# Mutating a minibinder against a rhodanese domain-containing protein

Target, a rhodanese domain-containing protein from Pseudomonadota: MIDEKTPQETWLQLKSDVNAILIDVRTPQEWDRIGYPDLLSLGKDVVRVSVQNIVGERNDKFVLDLKAAGIQPEQKLYFICRSGKRSLLAADLAQQAGFHNVINVTDGFEGPADQTGNTGTIAGWLAEKLPAIQPI

Starting minibinder: SEEYYRRLYRFIKSWVPVYAAYLEAKAAGLGPESAPSRAFEAKLRADGVTLREFLNLVDELQRYLDDQQ

Co-folded model of the target and the binder:
Amino acid sequence: MIDEKTPQETWLQLKSDVNAILIDVRTPQEWDRIGYPDLLSLGKDVVRVSVQNIVGERNDKFVLDLKAAGIQPEQKLYFICRSGKRSLLAADLAQQAGFHNVINVTDGFEGPADQTGNTGTIAGWLAEKLPAIQPI
Amino acid sequence: SEEYYRRLYRFIKSWVPVYAAYLEAKAAGLGPESAPSRAFEAKLRADGVTLREFLNLVDELQRYLDDQQ
Repeated sequence: MIDEKTPQETWLQLKSDVNAILIDVRTPQEWDRIGYPDLLSLGKDVVRVSVQNIVGERNDKFVLDLKAAGIQPEQKLYFICRSGKRSLLAADLAQQAGFHNVINVTDGFEGPADQTGNTGTIAGWLAEKLPAIQPI
Repeated sequence: SEEYYRRLYRFIKSWVPVYAAYLEAKAAGLGPESAPSRAFEAKLRADGVTLREFLNLVDELQRYLDDQQ
């Protein structure tokens, strides 16, 4: 069972727990075109490690990439993606690899689309108005 | 339609090696004259898409795949 937390709950944990780490598992083009969480005011930086490529194939090196980013097994790992599905997979893969404190961030960075097809308006990191780096 | 997304998947799948090499070249600071960058540009021309159109198709496929269970 993978625990789940909202973006706001995740923000509060990142603020209060020095061992809490946010991991964005989206693709590089999503980071470049849409943006990603901005943790500067908390003295932290989001770890960016893709769990899947542009056609949804697993990154076979995902666990190795987490370790290469310096992530320790005792840290509390919050996984975020676009809407919560890829990050659930990422949390499960990390748990199977021995990372015991894994959490899925519900609704992700962009969340679900609204009636007009726009994201970031109903739920998720952007809809909750949490700090983000976004391109111009 | 399901047929549209199967065609989209196959199209984007054909790009995976060229795009990965292109991203690696960019990360290494290589310019547009590098072999990976030239191969990427050649494939854009061969497939008749601009960079922007290619990336929009990638975004479309990713949204579809996320919406699948």

All structures and binding effects here are computed predictions that experiments would have to confirm.

## I12V

By the model, the I12V mutant is about as likely to bind as the starting design, which remains the template, the best design so far. In the binder's first helix, Ile12 rests against the target's loop residues Ile54 and Val55. Valine reaches both, so the extra carbon seems dispensable.

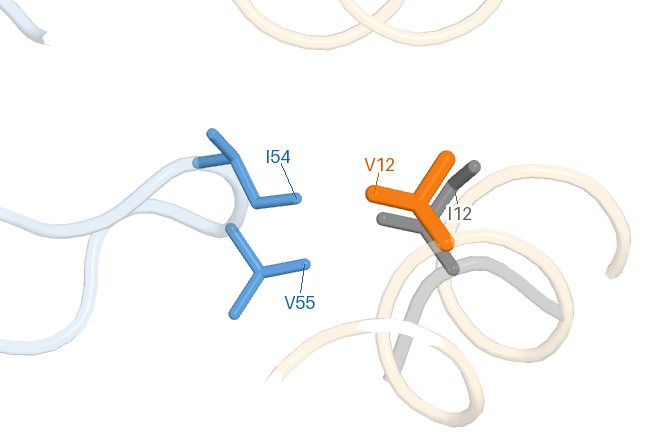
I12V beside target Ile54 and Val55, with the old side chain gray, the new one orange and target residues blue. Throughout, dashed lines are the polar contacts of just the one model drawn; only those that persist from model to model count as bonds in the text.

## K13I/L61P/L65Y/D67E

K13I/L61P/L65Y/D67E is far less likely to bind, by the model, and is discarded. In the template, Lys13, Leu61 and Leu65 touch target Val55, while Lys13 and Asp67 form salt bridges with target Glu57 and Arg82, respectively. The mutant has no reliable docked position, so its contacts are unknown. A proline well inside helix 3 is one plausible cause.

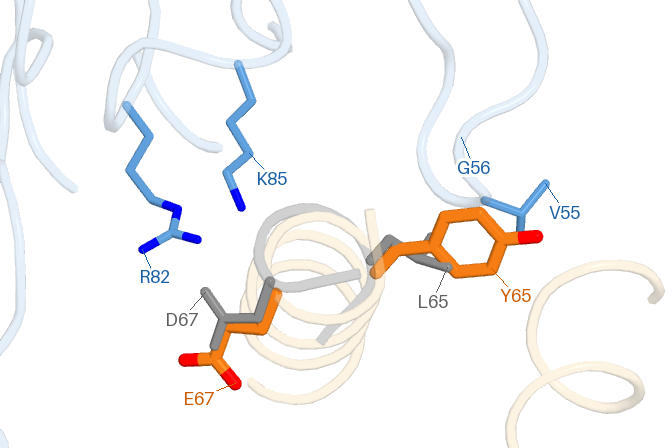
D67E and L65Y laid onto the template's pose, near target Val55, Gly56, Arg82 and Lys85.

## L55E/L61Q/L65K/D67P

With L55E/L61Q/L65K/D67P, the predicted chance of binding falls sharply, and the template stands. Glu55 adds a salt bridge to the leucine's contact with target Arg33, but sits near the target's negative Asp32. Polar Gln61 and Lys65 only graze target Val55, and Pro67 gives up the pairing with Arg82. These losses probably outweigh the new bridge.

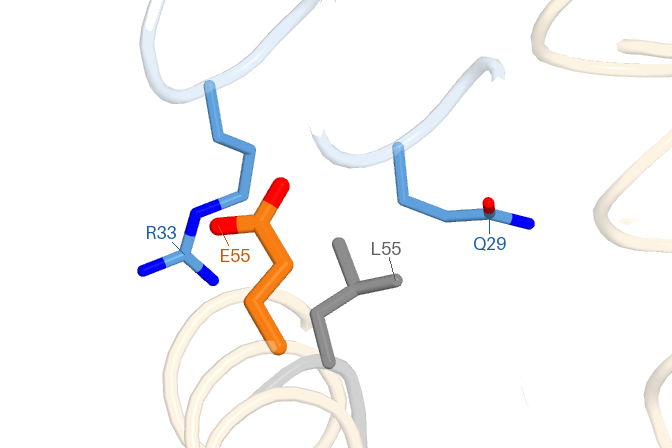
L55E with target Gln29 and Arg33.

## L61V

L61V makes binding less likely in the model and is not kept. Leu61 reaches from helix 3 to target Val55, whereas the shorter valine only brushes Ile54. Binder Lys13 also loses its packing on target Val55 and Glu57. Leucine's reach, and perhaps its greater helix propensity, appears to suit this site better.

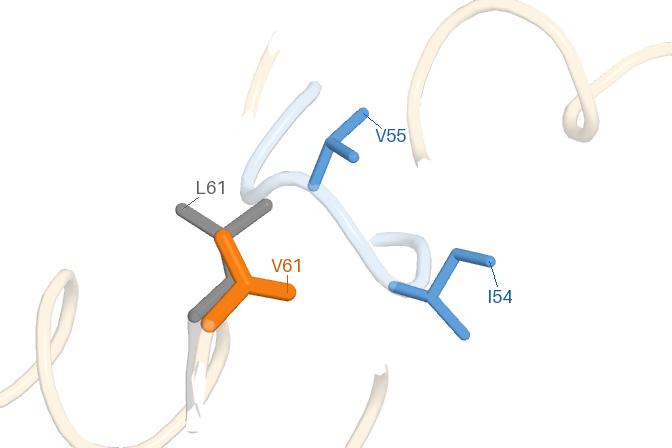
L61V beside target Ile54 and Val55.

## D67G

The model also rates D67G less likely to bind than the template, so Asp67 stays. Glycine removes the salt bridge to target Arg82 and makes no lasting contact. Its flexibility may also loosen the end of helix 3.

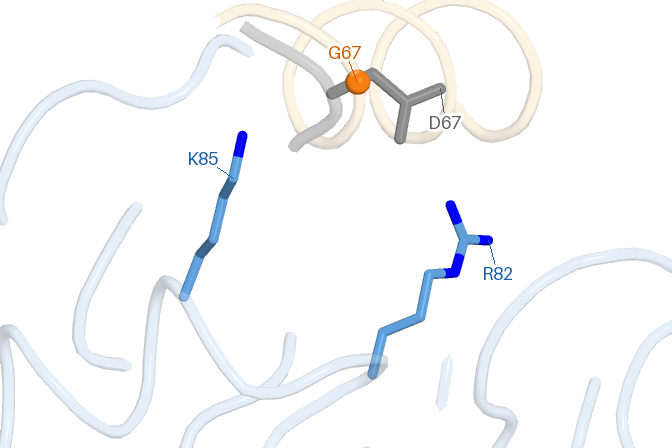
D67G near target Arg82 and Lys85.

## I12K/L55I/Q62L

Binding becomes much less likely with I12K/L55I/Q62L, by the model, and the mutant is dropped. Ile55 keeps the contact with target Arg33 and adds Gln29. Leu62 trades a hydrogen bond to target Thr27 for packing on Thr27, Glu30 and Ile54. Lys12, however, scarcely meets the Ile54 and Val55 pair that isoleucine covered. A charge beside that hydrophobic patch is a likely liability, though it is not tested alone.

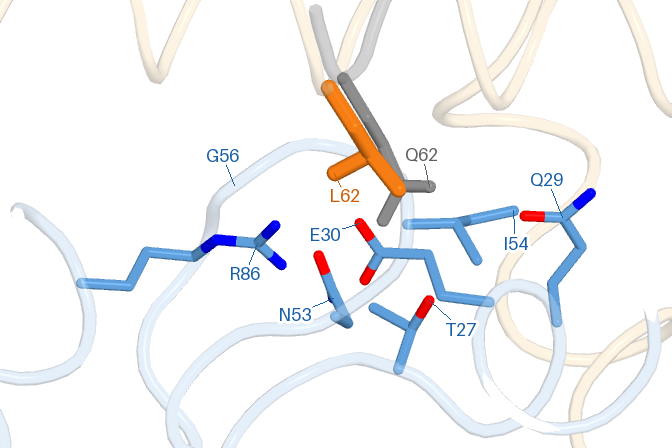
Q62L among target residues including Thr27, Glu30 and Ile54.

## P17E

P17E is more likely to bind, by the model, and becomes the template. Neither residue has a steady target contact, so the benefit is presumably indirect: glutamate restores a backbone NH that proline denies helix 1. Further along that helix, Leu23 now meets target Gln29 and Asp32, and Lys26 meets Asp32, while Tyr19 leaves target Ile54. The same new contacts appear in an earlier rejected mutant, so they alone do not ensure a gain.

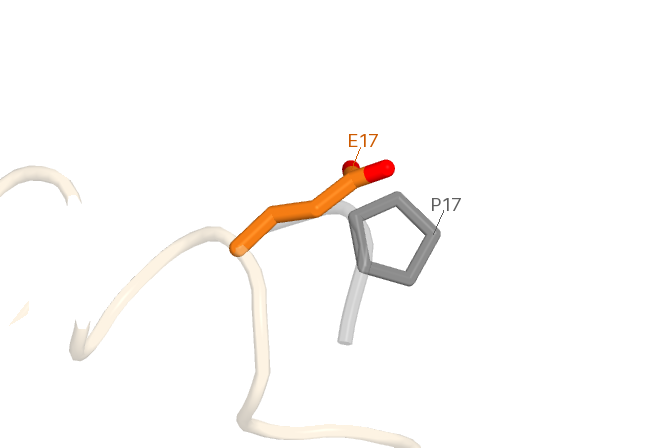
P17E, with no target residue close enough to draw.

## D66A

D66A lowers the modelled likelihood of binding and is rejected. Near the end of helix 3, Asp66 forms salt bridges with target Arg82 and Arg86, while alanine holds no steady contact. Binder Leu55 and Asp59 also lose their packing on target Arg33. New contacts around target Asn53 and Ile54 apparently cannot replace a carboxylate in this positive region.

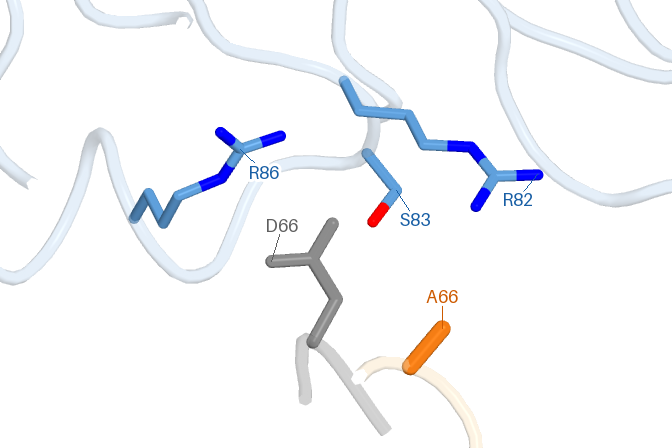
D66A with target Arg82, Ser83 and Arg86.

## D59Q

For D59Q, the model finds binding about equally likely, and the template is unchanged. Asp59, in helix 3, lies against target Arg33 and pairs with its charge. Glutamine loses both interactions, while binder Tyr19 regains target Ile54. This salt bridge seems to be worth little here, or its loss is offset.

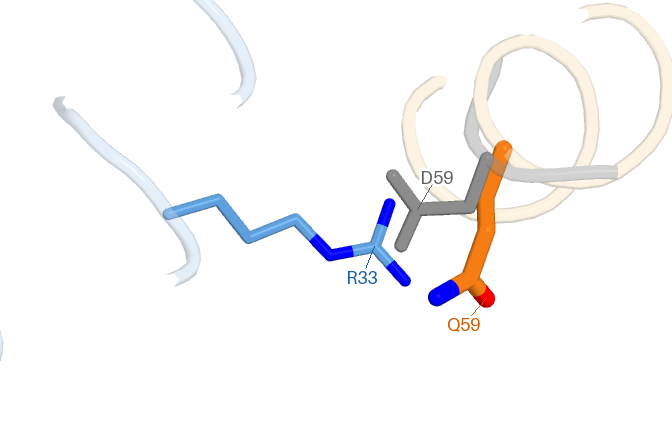
D59Q near target Arg33.

## R52E/L61E/Q62I

R52E/L61E/Q62I raises the predicted chance of binding and takes over as the template. In the loop before helix 3, Arg52 has no steady partner, but Glu52 forms a salt bridge with target Arg33. Ile62 gives up the hydrogen bond to target Thr27 and nestles against Gln29, Glu30 and Ile54. Binder Tyr19, Asp59 and the Leu55 backbone gain hydrogen bonds to target Gln29, although Leu23 and Lys26 lose their packing.

Glu61 only skims the Val55 that leucine covered, so it may be a cost that the other mutations absorb.

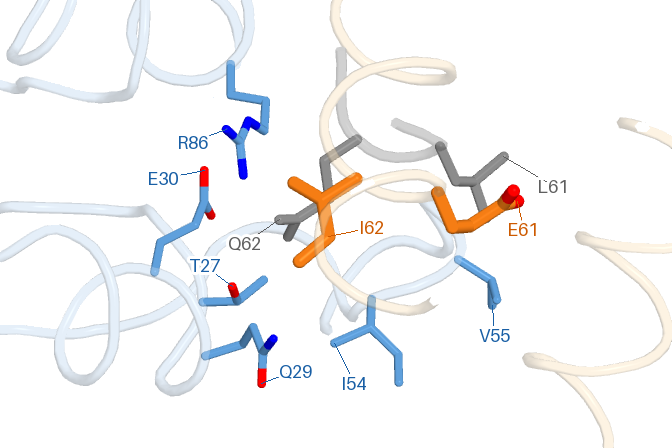
Q62I and L61E near target Gln29, Glu30, Ile54 and Val55.

## I12M/L65F/Q69E

By the model, I12M/L65F/Q69E is far less likely to bind, so it is set aside. Phe65 keeps leucine's contact with target Val55 and extends to Gly56 and Arg86, but Met12 largely loses hold of Ile54 and Val55. The terminal residue is marginal as either glutamine or glutamate, grazing target Lys85. Binder Tyr19 loses its hydrogen bond and Glu52 its salt bridge, suggesting that the larger side chains shift the fit.

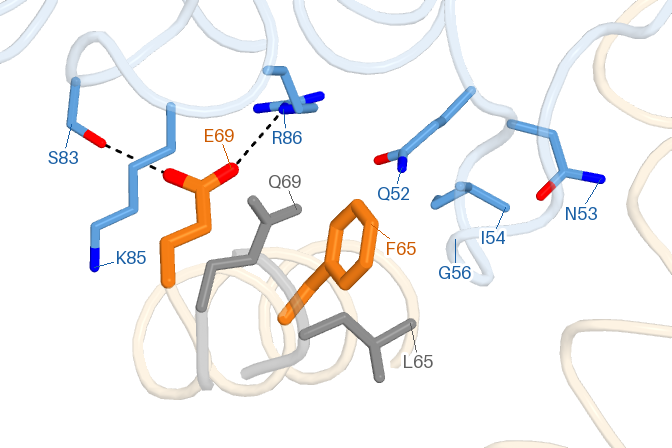
L65F and Q69E near target Gly56, Lys85 and Arg86.

## R10A

The R10A mutant is less likely to bind in the model, and Arg10 is retained. Neither side chain at this helix 1 position steadily touches the target, and Leu23 and Lys26 even regain their packing. The contacts do not explain the decline.

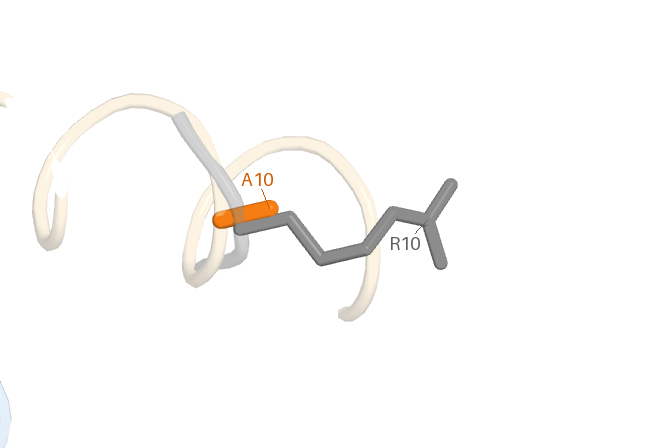
R10A, with no target residue within drawing range.

## I12V on the current template

Here I12V leaves the predicted likelihood of binding essentially unchanged, and Ile12 stays. Both residues again sit against target Ile54 and Val55, suggesting that either β-branched hydrophobic side chain fits.

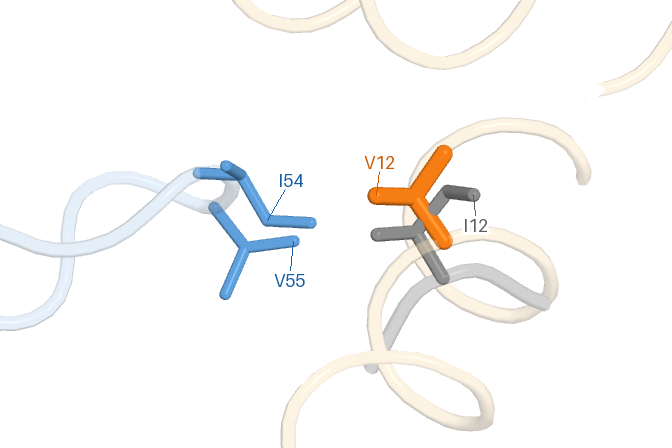
I12V next to target Ile54 and Val55.

## E52R

Reverting with E52R makes binding far less likely, by the model, so Glu52 remains. The salt bridge to target Arg33 disappears and arginine finds no stable partner, although binder Lys26 gains a bridge to target Asp32. This single mutation supports a real role for Glu52 in the earlier triple mutant's gain, probably through both attracting Arg33 and removing a positive charge near it.

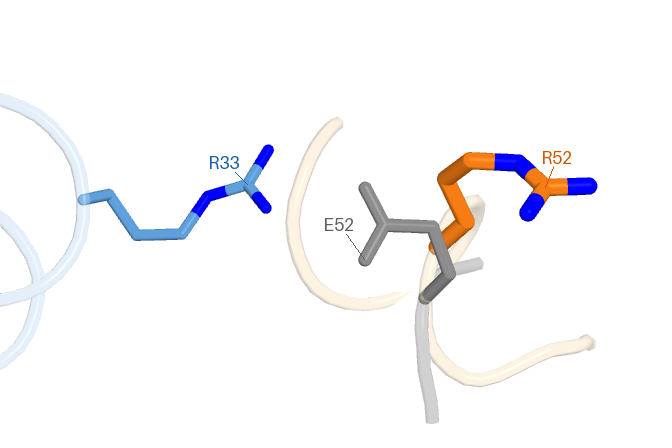
E52R near target Arg33.

## I12V/W15Y/L55P/E61L

I12V/W15Y/L55P/E61L is more likely to bind, the model predicts, and becomes the new template. Leu61 restores the packing on target Val55 that glutamate lacks. Val12 keeps isoleucine's contacts, and Tyr15, like tryptophan, has no steady ones. Pro55 preserves the backbone hydrogen bond to target Gln29 and the contact with Arg33. It sits at the start of helix 3, where proline is usually well tolerated.

Binder Leu23 and Lys26 settle back around target Asp32, while Ile62 leaves Gln29 and Asp66 loses a hydrogen bond to Ser83. The Glu52 salt bridge also goes, so that exact pairing is not essential. Leu61 is a plausible contributor, but no mutation can take sole credit.

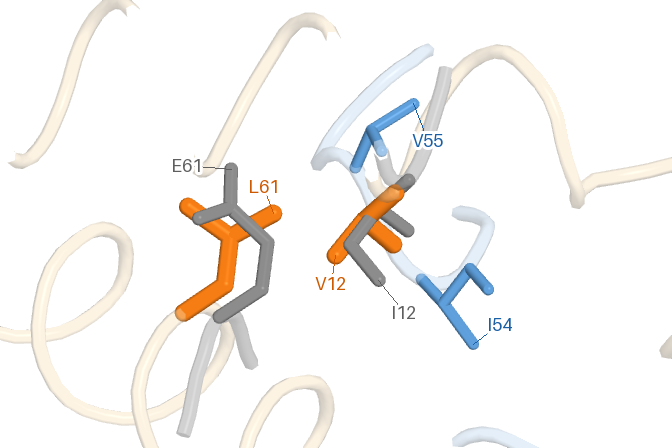
I12V and E61L beside target Ile54 and Val55.

## Y9W/V12Y/K13M

The modelled chance of binding drops steeply with Y9W/V12Y/K13M, which is not carried forward. All three template residues touch target Val55, and Lys13 also pairs with Glu57. The model cannot place the mutant with confidence. Larger rings at positions 9 and 12 may crowd the target loop, and methionine cannot form a salt bridge.

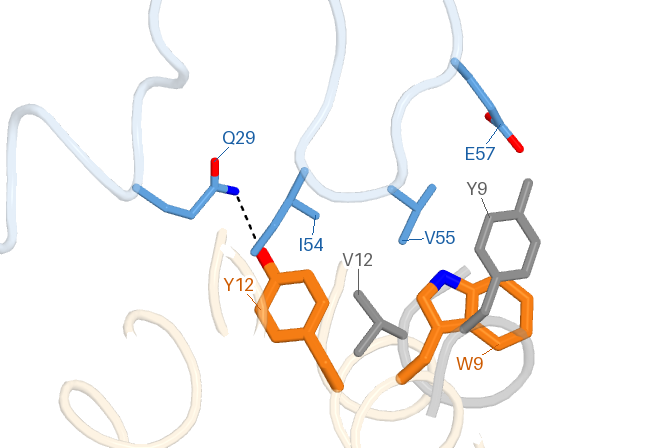
V12Y and Y9W with target Gln29, Ile54, Val55 and Glu57.

## K13A/Y19F/L23I/K26Q

K13A/Y19F/L23I/K26Q is much less likely to bind, by the model, leaving the template in place. Ala13 and Gln26 give up salt bridges to target Glu57 and Asp32, respectively. Phe19 touches target Gln29 and Ile54 but lacks the hydroxyl that bonds to Gln29. Ile23 only brushes target Pro28 and Asp32, where leucine packs closely. These losses along helix 1 probably add up.

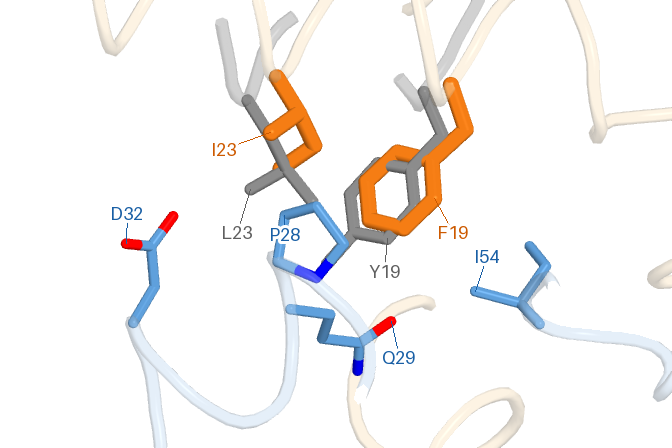
L23I and Y19F near target Pro28, Gln29, Asp32 and Ile54.

## N56R/L61F/R63T/L65V

With N56R/L61F/R63T/L65V, the model finds binding less likely, and the template holds. Arg56 loses asparagine's hydrogen bond to target Arg33 and may bring charge repulsion. Phe61 still covers target Val55, but the shorter Val65 hardly reaches it. Position 63 only grazes target Arg82 with either residue, so positions 56 and 65 are the likelier sources of the loss.

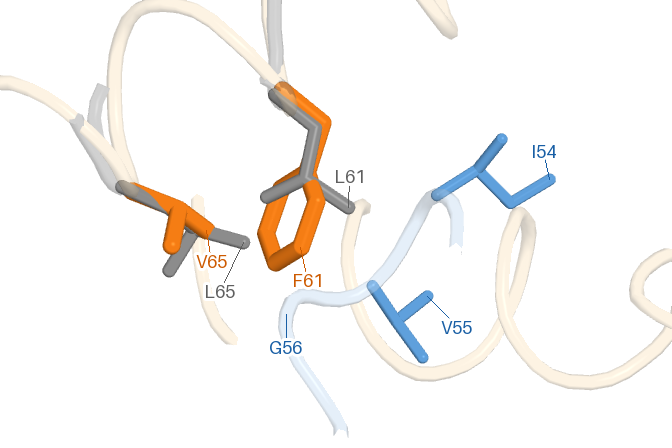
L61F and L65V beside target Ile54, Val55 and Gly56.

## What this target wants from a binder

The best design carries I12V/W15Y/P17E/R52E/L55P/Q62I. By the model, it is far more likely to bind than the starting design, and its interface is predicted with confidence.

Final minibinder: SEEYYRRLYRFVKSYVEVYAAYLEAKAAGLGPESAPSRAFEAKLRADGVTLEEFPNLVDELIRYLDDQQ

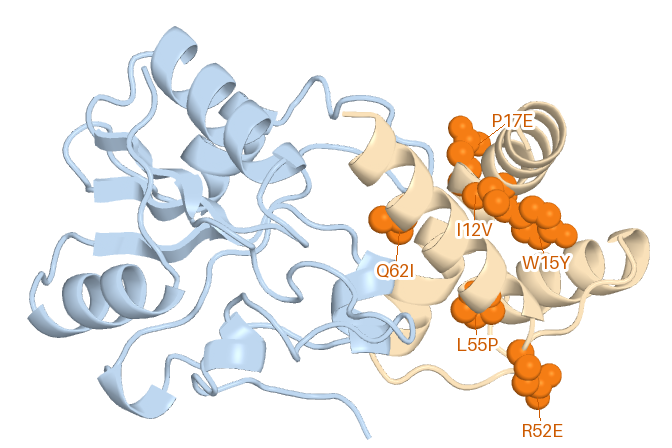
The final complex, with the target pale blue, the binder pale orange and side chains that differ from the start as orange spheres.

The predictions favor a snug hydrophobic cover for target Ile54 and Val55, supplied by binder Tyr9, Val12, Val16, Val58, Leu61, Ile62 and Leu65, together with the aliphatic part of Lys13. Position 12 accepts valine or isoleucine, and leucine is the best-supported choice at 61 and 65.

Around that core, they favor complementary charges: binder Lys13 for target Glu57, Lys26 for Asp32, Asp66 for the Arg82 and Arg86 region, and Glu52 in the neighborhood of Arg33. Binder Tyr19 and the Pro55 backbone hydrogen-bond to target Gln29, Asn56 does so to Arg33, and Leu23 packs on Pro28, Gln29 and Asp32. Asp59 contacts both Gln29 and Arg33, though glutamine is tolerated there in an earlier template. Arg10, Glu17 and Asp67 are worth keeping despite having no steady target contact in the final complex.

The predictions argue against arginine at 52, valine at 61, alanine at 66, glycine at 67 and proline in the middle of a helix. On weaker evidence from combined mutations, they also disfavor long, charged or aromatic residues at 12 and stripping helix 1 of its polar contacts.